Student: Here are the two sequences.

The target, a zinc-finger-containing protein from Luteimonas: MRLRRRRRPVRTRRERERAIPRVACPYCCRPAALLHSQSRGYPYPANWGPAWKCATCDACIRCYAGSERPLGSLANAETREWRRRAHAALDAFWRDGGMSRSAAYRWMAKAMGLTKAEAHIGRMDPEACRQLIELIGRRER

The starting design, a 72-residue minibinder: DRLQRLLDEIIASLIRAAEARRELRRVAAGEEEEAYDDPEYMDYLQFEAHEAMERARRLMREYRREYRREHQ

Modelled complex:
Amino acid sequence: MRLRRRRRPVRTRRERERAIPRVACPYCCRPAALLHSQSRGYPYPANWGPAWKCATCDACIRCYAGSERPLGSLANAETREWRRRAHAALDAFWRDGGMSRSAAYRWMAKAMGLTKAEAHIGRMDPEACRQLIELIGRRER
Amino acid sequence: DRLQRLLDEIIASLIRAAEARRELRRVAAGEEEEAYDDPEYMDYLQFEAHEAMERARRLMREYRREYRREHQ
């Protein structure tokens, strides 16, 4: 009963807002942990900023510079590898194809039926990444 | 020849790292023309530069071991 004396003192509005985790693991639906470069289990090189991680699912994502906002959805190892492949393919496509990166993103959005706001590799799962890479391969023919 | 192949791979890895770093500096300086926001692109570039340097370091260690074996 009084085990709940660890119920925190009443927090200010800002303290409550900071304490509420805003990122869940998309695989297990549990809250992800925010890690810093000194944290146990931090999955990136030192000084690469905060990252959200689900240790159970081996899912992680980095944050915007100077922020705790994730760059996209947490990605497990397979998804991270596919996203890297997708980025590499799109990068090569516009650099070698004589177009701007913005033109390539515009093309990707249209080809995949995405809005401008949705055209974001950091939100793709492996199947979406595979589809993008396949579409790039057809276009370069 | 093993030493030459290792050297070629080291050079290729260093070039990839340099290219990724150059693009990262360009994007960070705000030289993008379009409003497409993909913050993961800078993360991708930083990761690519890091991985290419790590590969180059591993290959250089392998090169030094092979060189010492051949030139004791």
């Amino acid at each position: 009963m009084r085990l709940r004396r660890r119920r925190r003192p009443v927090r200010t509005r800002r303290e409550r807002e900071r304490a509420i985790p805003r990122v869940a693991c998309p695989y297990c639906c549990r809250p992800a942990a925010l890690l810093h470069s000194q944290s146990r289990g931090y999955p990136y090189p030192a000084n690469w900023g905060p990252a959200w991680k689900c240790a159970t699912c081996d899912a992680c994502i980095r944050c915007y510079a100077g922020s705790e906002r994730p760059l996209g959805s947490l990605a497990n190892a397979e998804t991270r590898e596919w996203r890297r492949r997708a980025h590499a393919a799109l990068d090569a496509f516009w650099r070698d194809g004589g177009m701007s990166r913005s033109a390539a993103y515009r093309w990707m959005a249209k080809a995949m039926g995405l809005t401008k706001a949705e055209a974001h590799i950091g939100r793709m799962d492996p199947e979406a990444c595979r589809q993008l890479i396949e579409l790039i391969g057809r276009r370069e023919r | 020849d093993r030493l030459q192949r290792l050297l070629d791979e080291i050079i290729a890895s260093l070039i990839r790292a340099a290219e990724a770093r150059r693009e990262l500096r360009r994007v960070a300086a705000g030289e993008e023309e379009e409003a497409y926001d993909d913050p993961e692109y800078m993360d991708y570039l930083q990761f690519e530069a890091h991985e290419a340097m790590e590969r180059a370091r591993r290959l250089m260690r392998e090169y030094r071991r092979e060189y010492r074996r051949e030139h004791q």

Where do they meet?

Tutor: The binder's loop and second helix lie across a target surface with basic residues (R62, R84, R101, R106, K116), aromatic rings (W48, Y105, H87, H120) and the acid D91. Every structure and outcome here is a model's prediction, plausible but never measured. Each variant is compared with the parent, the best design so far. Substitutions are always in the binder, and the partners they touch belong to the target.

Student: Y41 hydrogen-bonds to target D91 and rests against R101. Would Y41S outcompete the parent?

Tutor: No, plausibly it would lose. Serine hydrogen-bonds to R101, but probably cannot replace the ring's packing or its reach to D91.

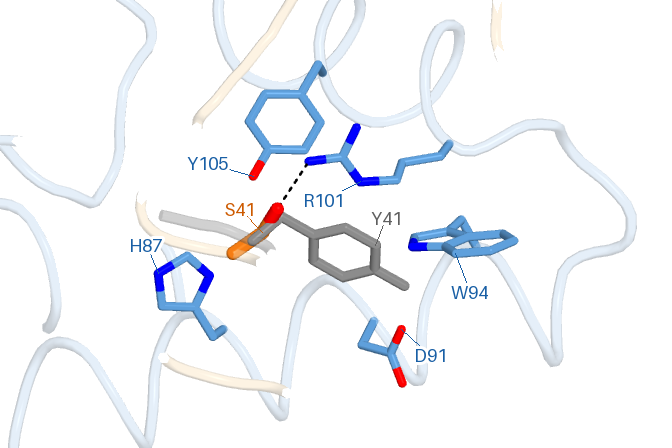
Y41S near target D91 and R101, with the old side chain gray, the new one orange and target residues blue. Throughout, dashed lines are the polar contacts of just the one model drawn; the text follows the consensus of the predictions, so the two can differ.

Student: R26 grazes target W94, while E40 pairs with R83 and hydrogen-bonds to H87 and the G122 backbone. Would R26A with E40H hurt binding?

Tutor: No, likely no real effect. A26 has no steady partner, and H40 keeps the H87 bond and packs against R83 and G122, perhaps offsetting the lost salt bridges.

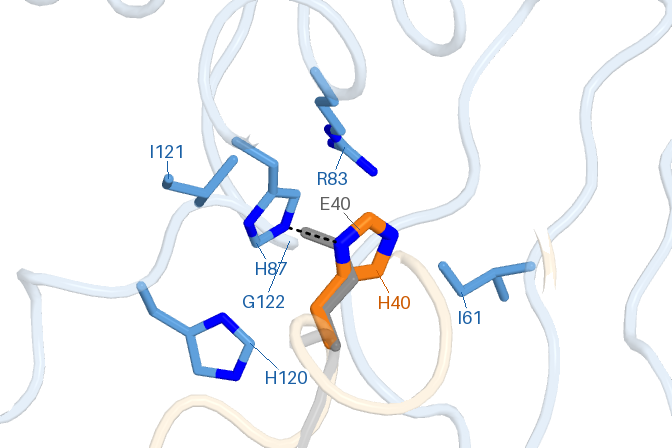
E40H near target R83, H87 and G122.

Student: Y36 lies on target Y105, R106 and K116, Q46 on W48 and R62, and F47 on W48 and R84. Do Y36P, Q46E and F47Y weaken or strengthen the grip?

Tutor: Neither, the predicted grip is essentially unchanged. P36 packs against R101, S102 and Y105, E46 forms a salt bridge with R62, and Y47 keeps R84. Gains and losses may cancel.

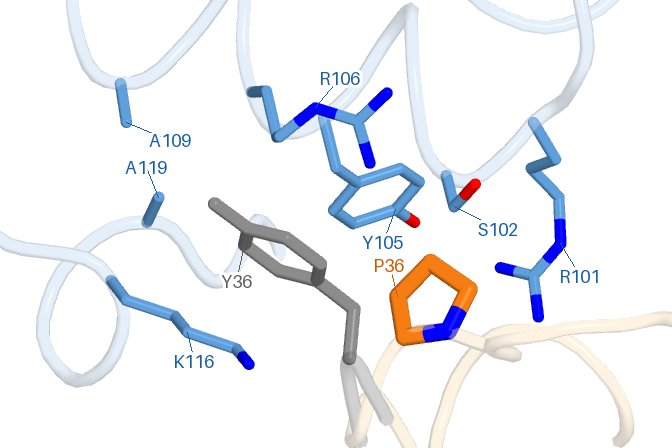
Y36P near target R101, S102 and Y105.

Student: H50 sits against target P45 and W48. Would H50P beat the parent?

Tutor: No, it is predicted to lose badly, and the model cannot place it reliably. Proline lacks a backbone NH and probably disrupts the second helix.

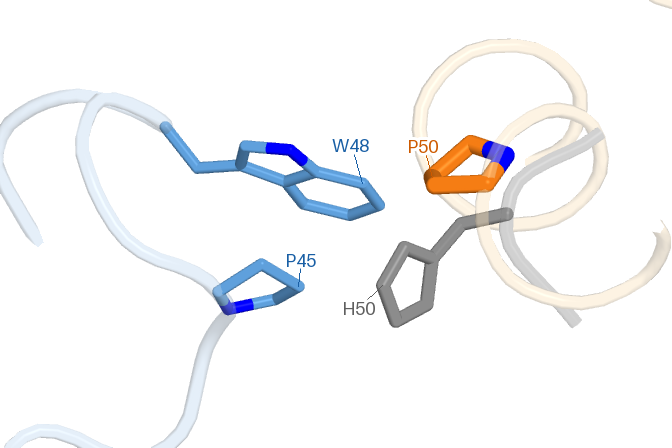
H50P laid onto the parent's pose, beside target P45 and W48.

Student: D43 pairs with target R62 and touches L71, and binder Y44 rests on H87 and A88. Would D43Y with Y44M hurt?

Tutor: Yes, it's predicted to hurt greatly, leaving no trustworthy pose. Losing the charge pair is a plausible cause, but either substitution could be responsible.

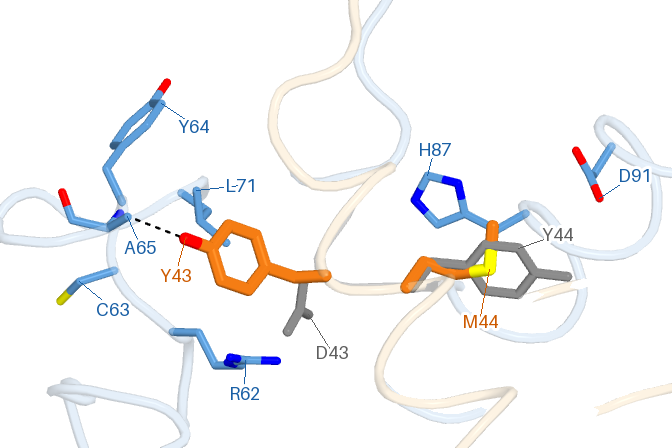
D43Y and Y44M near target R62, L71 and H87.

Student: R26 only brushes target W94. Does R26Q alone weaken or strengthen the hold?

Tutor: Neither, in the model. Glutamine finds no lasting contact, and there was probably little to lose.

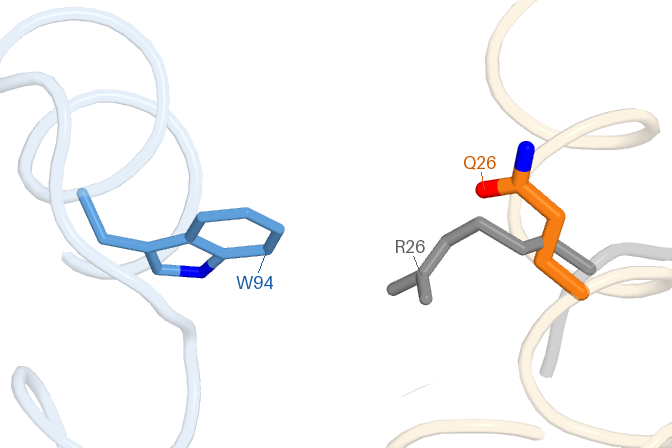
R26Q near target W94.

Student: D38 hydrogen-bonds to target Y105, E40 to H87 and G122, and Y41 to D91. Would D38V, E40D and Y41H together outcompete the parent?

Tutor: Yes, plausibly they would, and this becomes the parent. V38 skims R101, D40 keeps both hydrogen bonds and touches H120 but loses R83, and H41 keeps only R101. Binder D37 gains a bond to the I121 backbone. This comparison cannot assign the credit.

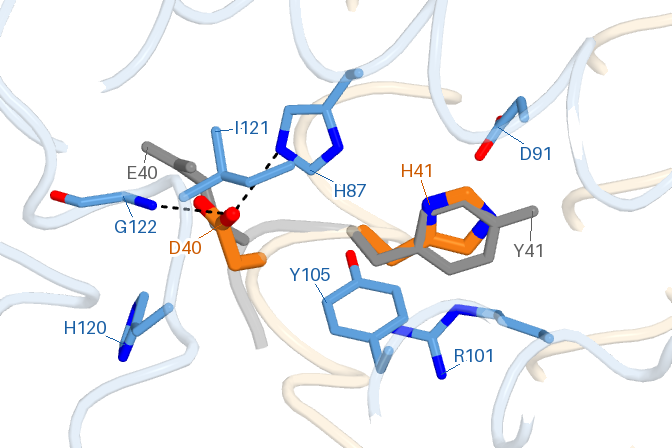
E40D and Y41H near target H87, D91, R101 and G122.

Student: D40 now engages target H87, H120 and G122, and H41 leans on R101. Would reverting with D40E and H41Y hurt?

Tutor: No, it should help, actually, and both are carried forward. Y41 regains D91, and E40 packs against H87, H120 and G122, so longer reach may matter. This parent differs from the start only by D38V, which isolates that substitution as a predicted gain, though its sparse contacts don't explain why.

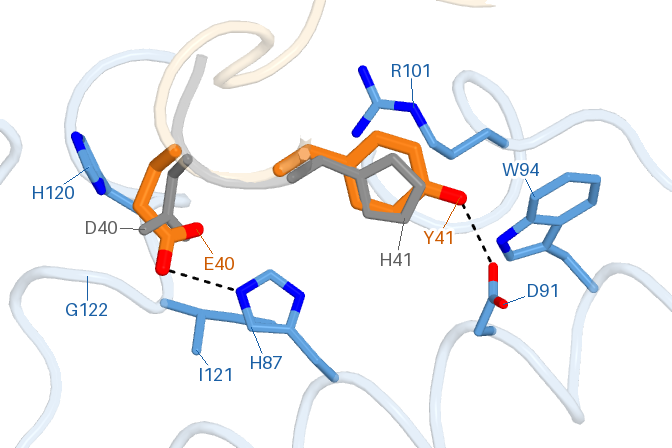
D40E and H41Y near target H87, D91, R101 and H120.

Student: E48 just reaches target R84. Does E48D weaken or strengthen the grip?

Tutor: The computed grip stays about the same. The shorter acid has no steady contact, suggesting this position contributes little.

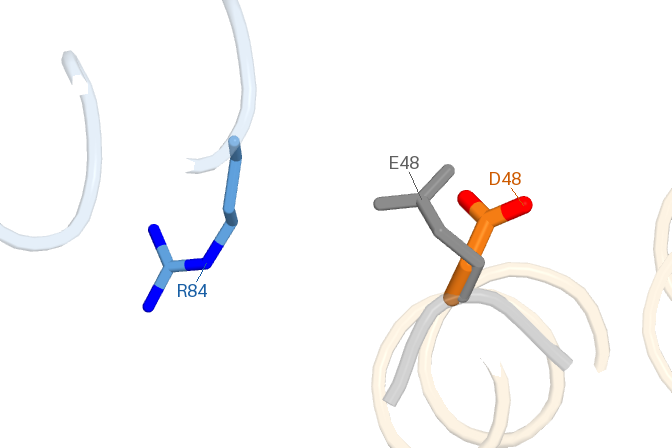
E48D near target R84.

Student: D37 touches target Y105 and hydrogen-bonds to H120. Would D37Q outcompete the parent?

Tutor: Yes, plausibly, and it becomes the new parent. Q37 keeps H120 and lets go of Y105, while binder E40 regains its bond to the G122 backbone. A longer, neutral side chain may help its neighbour settle.

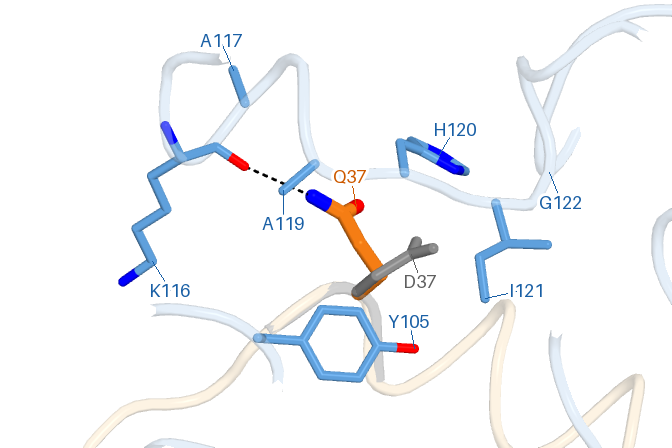
D37Q near target Y105, H120 and G122.

Student: E32 pairs with target R101, F47 packs against W48 and R84, and E48 grazes R84. Would E32K, F47L and E48A hurt?

Tutor: Yes, they're predicted to hurt. K32 and A48 lack steady partners, and L47 trades R84 for the target's Y44. Binder E34 swings to R101, leaving S102 and R106. Charge reversal beside an arginine is a suspect, but so is the missing ring.

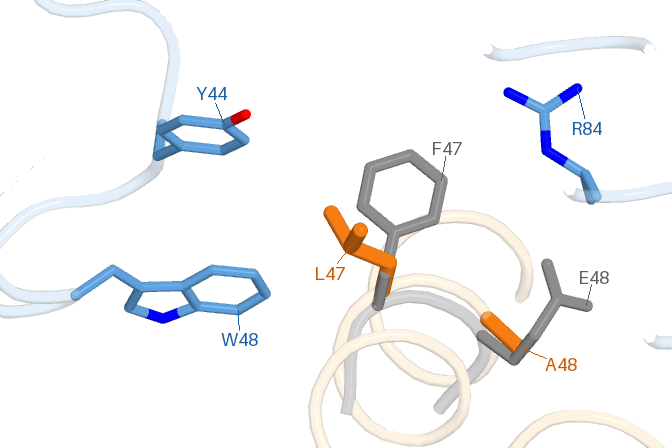
F47L and E48A near target Y44, W48 and R84.

Student: Y36 covers target Y105, R106 and K116, D43 pairs with R62, and Q46 touches W48 and R62. Do Y36N, D43Y and Q46E weaken or strengthen binding?

Tutor: They weaken it sharply in the prediction. N36 loses steady contact, and Y43 packs against R62 without the charge pair, although E46 supplies one. Q46E appeared earlier in a neutral variant, so suspicion falls on the other two.

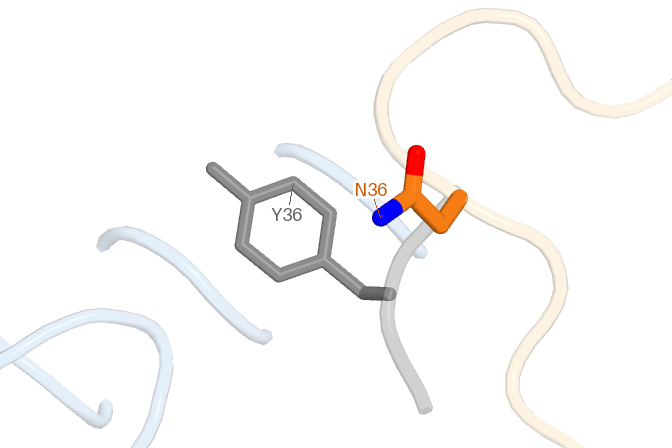
Y36N with the parent laid onto the new pose, and no target residue close enough to draw.

Student: Y36 also bonds through its backbone to target R101, and H50 rests on P45 and W48. Would Y36M with H50F beat the parent?

Tutor: No, plausibly it would lose by a wide margin. M36 keeps that bond, Y105 and K116, but swaps R106 for S102, and F50 keeps both partners. These modest changes don't explain so large a drop.

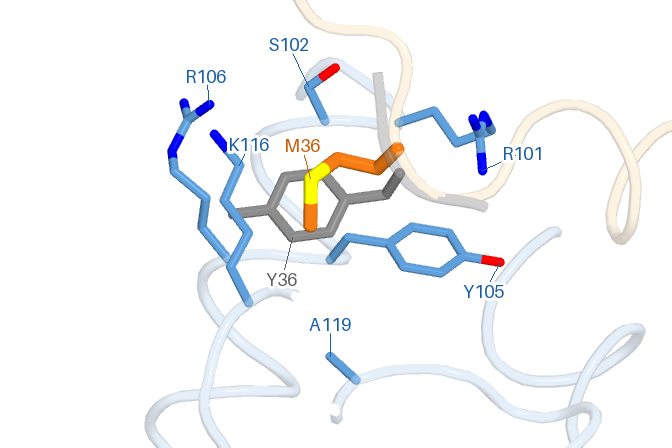
Y36M near target S102, Y105, R106 and K116.

Student: A35 brushes target K116, next to Y36 on its Y105 patch. Would A35S with Y36H hurt?

Tutor: Yes, that's the prediction. S35 has no regular partner, H36 only skims Y64 and H120, and binder E34 loses S102 and R106. The loop seems to slip from its seat.

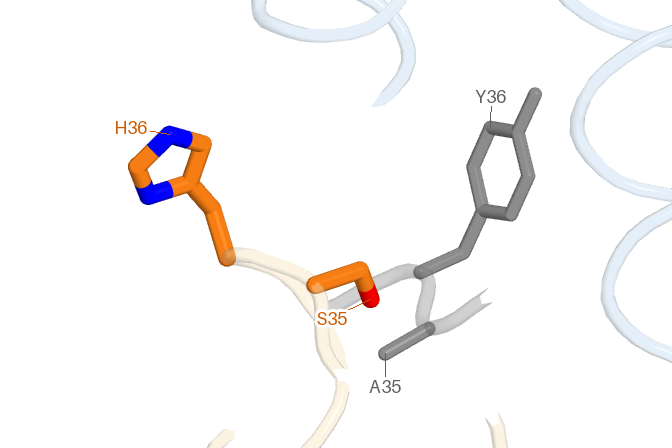
Y36H and A35S with the parent laid onto the new pose, and no target residue close enough to draw.

Student: E40 engages target H87, H120 and G122, Q46 meets W48 and R62, and E48 grazes R84. Do E40S, Q46E and E48V weaken or strengthen the grip?

Tutor: They are expected to weaken it greatly. S40 keeps only H87, E46 pairs with R62, and V48 has no steady contact. Serine may be too short to fill the site, though it isn't tested alone.

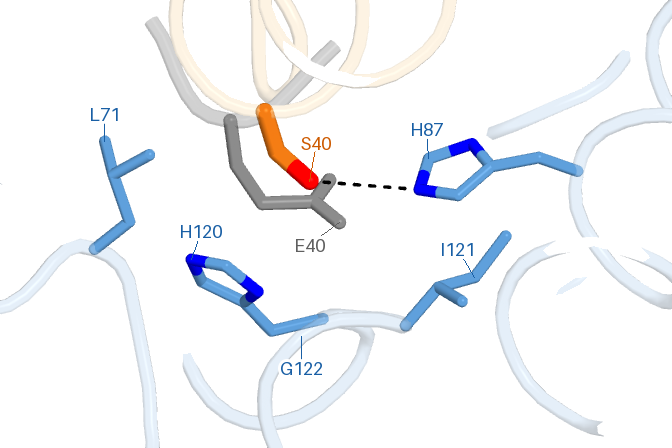
E40S near target H87, H120 and G122.

Student: E40 hydrogen-bonds to target H87 and G122, and Q46 to R62. Would E40M with Q46K outcompete the parent?

Tutor: No, it would plausibly fall far behind. M40 packs against L71, H120 and G122 without those bonds, and K46 puts a positive charge against R62. Either could be costly.

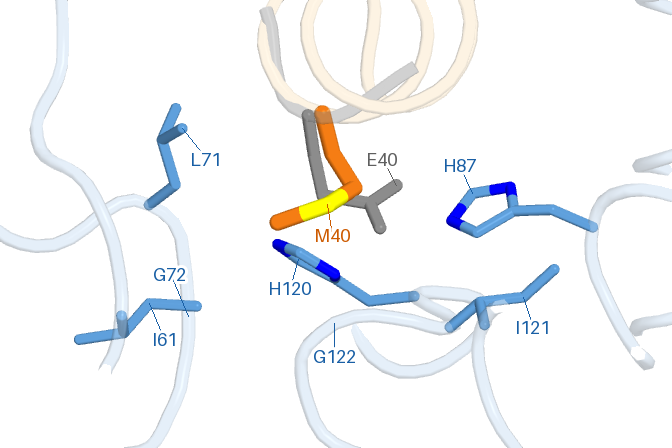
E40M near target L71, H87, H120 and G122.

Student: Would E40R alone hurt, replacing the acid beside target H87, H120 and G122?

Tutor: Yes, it's predicted to hurt severely, with no dependable pose. Arginine is probably too long and unsuitably charged for a spot that accommodates glutamate, aspartate and histidine, all hydrogen-bond acceptors.

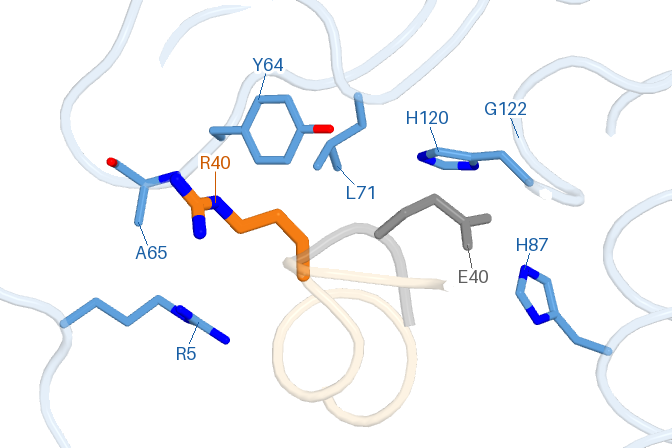
E40R near target H87, H120 and G122.

Student: V38 skims target R101, and H50 lies on P45 and W48. Do V38A and H50Y weaken or strengthen the hold?

Tutor: Neither, the modelled hold is essentially unchanged. Both keep their contacts. Another ring apparently fits at 50, which hints that Y36M drove the earlier loss with H50F, although phenylalanine is not tyrosine.

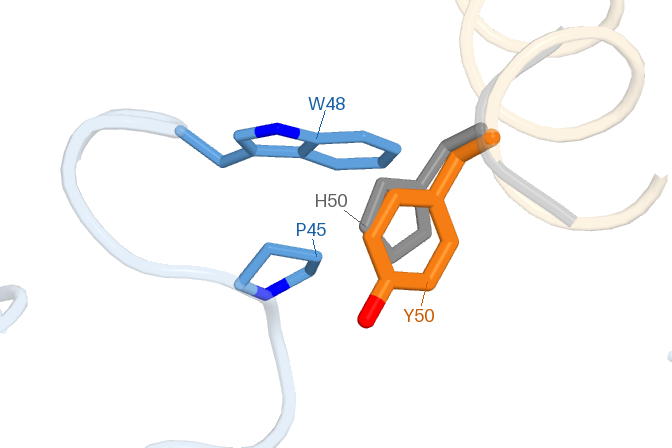
H50Y near target P45 and W48.

Student: E34 pairs with target R106 and K116 and bonds to S102, while Y36 covers Y105, R106 and K116. Would E34S with Y36K beat the parent?

Tutor: No, plausibly it would lose heavily. S34 merely rests on S102, and K36 hardly reaches R101. Removing an acid and a ring while adding a lysine probably suits this basic patch poorly.

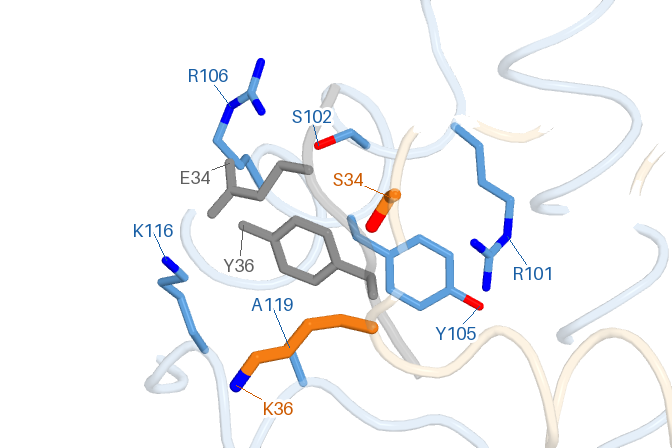
Y36K and E34S near target S102, Y105, R106 and K116.

Student: Which design comes out best?

Tutor: The one carrying D37Q and D38V. It has a confidently modelled interface and is predicted to bind far better than the start.

Its sequence: DRLQRLLDEIIASLIRAAEARRELRRVAAGEEEEAYQVPEYMDYLQFEAHEAMERARRLMREYRREYRREHQ

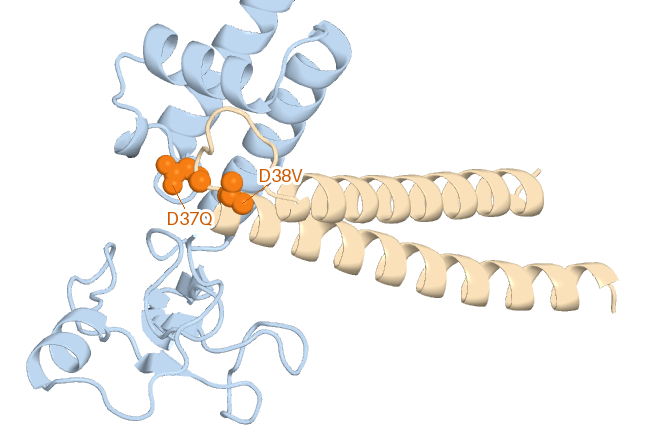
The final complex, with the target pale blue, the binder pale orange and side chains that differ from the start as orange spheres.

Student: So what does this target want from a binder?

Tutor: In the loop, the predictions favor acids at binder positions 32 and 34, facing target R101, R106 and K116, and tyrosine at 36 against Y105. Only proline replaces that tyrosine in a variant that holds its ground. Yet more acid is not always better: they prefer glutamine at 37, beside H120, and valine at 38, where alanine also seems acceptable.

Along the second helix, they favor glutamate at 40 for target H87 and the G122 backbone, tyrosine at 41 spanning D91 and R101, and aspartate at 43 for R62. Rings suit 44, 47 and 50, against target H87, R84 and W48, and glutamine or glutamate suits 46. Positions 26 and 48 look permissive.

The clearest things to avoid are proline at 50, arginine at 40 and serine at 41, each tested alone. From combined substitutions, and so less certainly, the predictions also disfavor lysine facing the target's basic residues, tyrosine at 43, and serine or methionine at 40.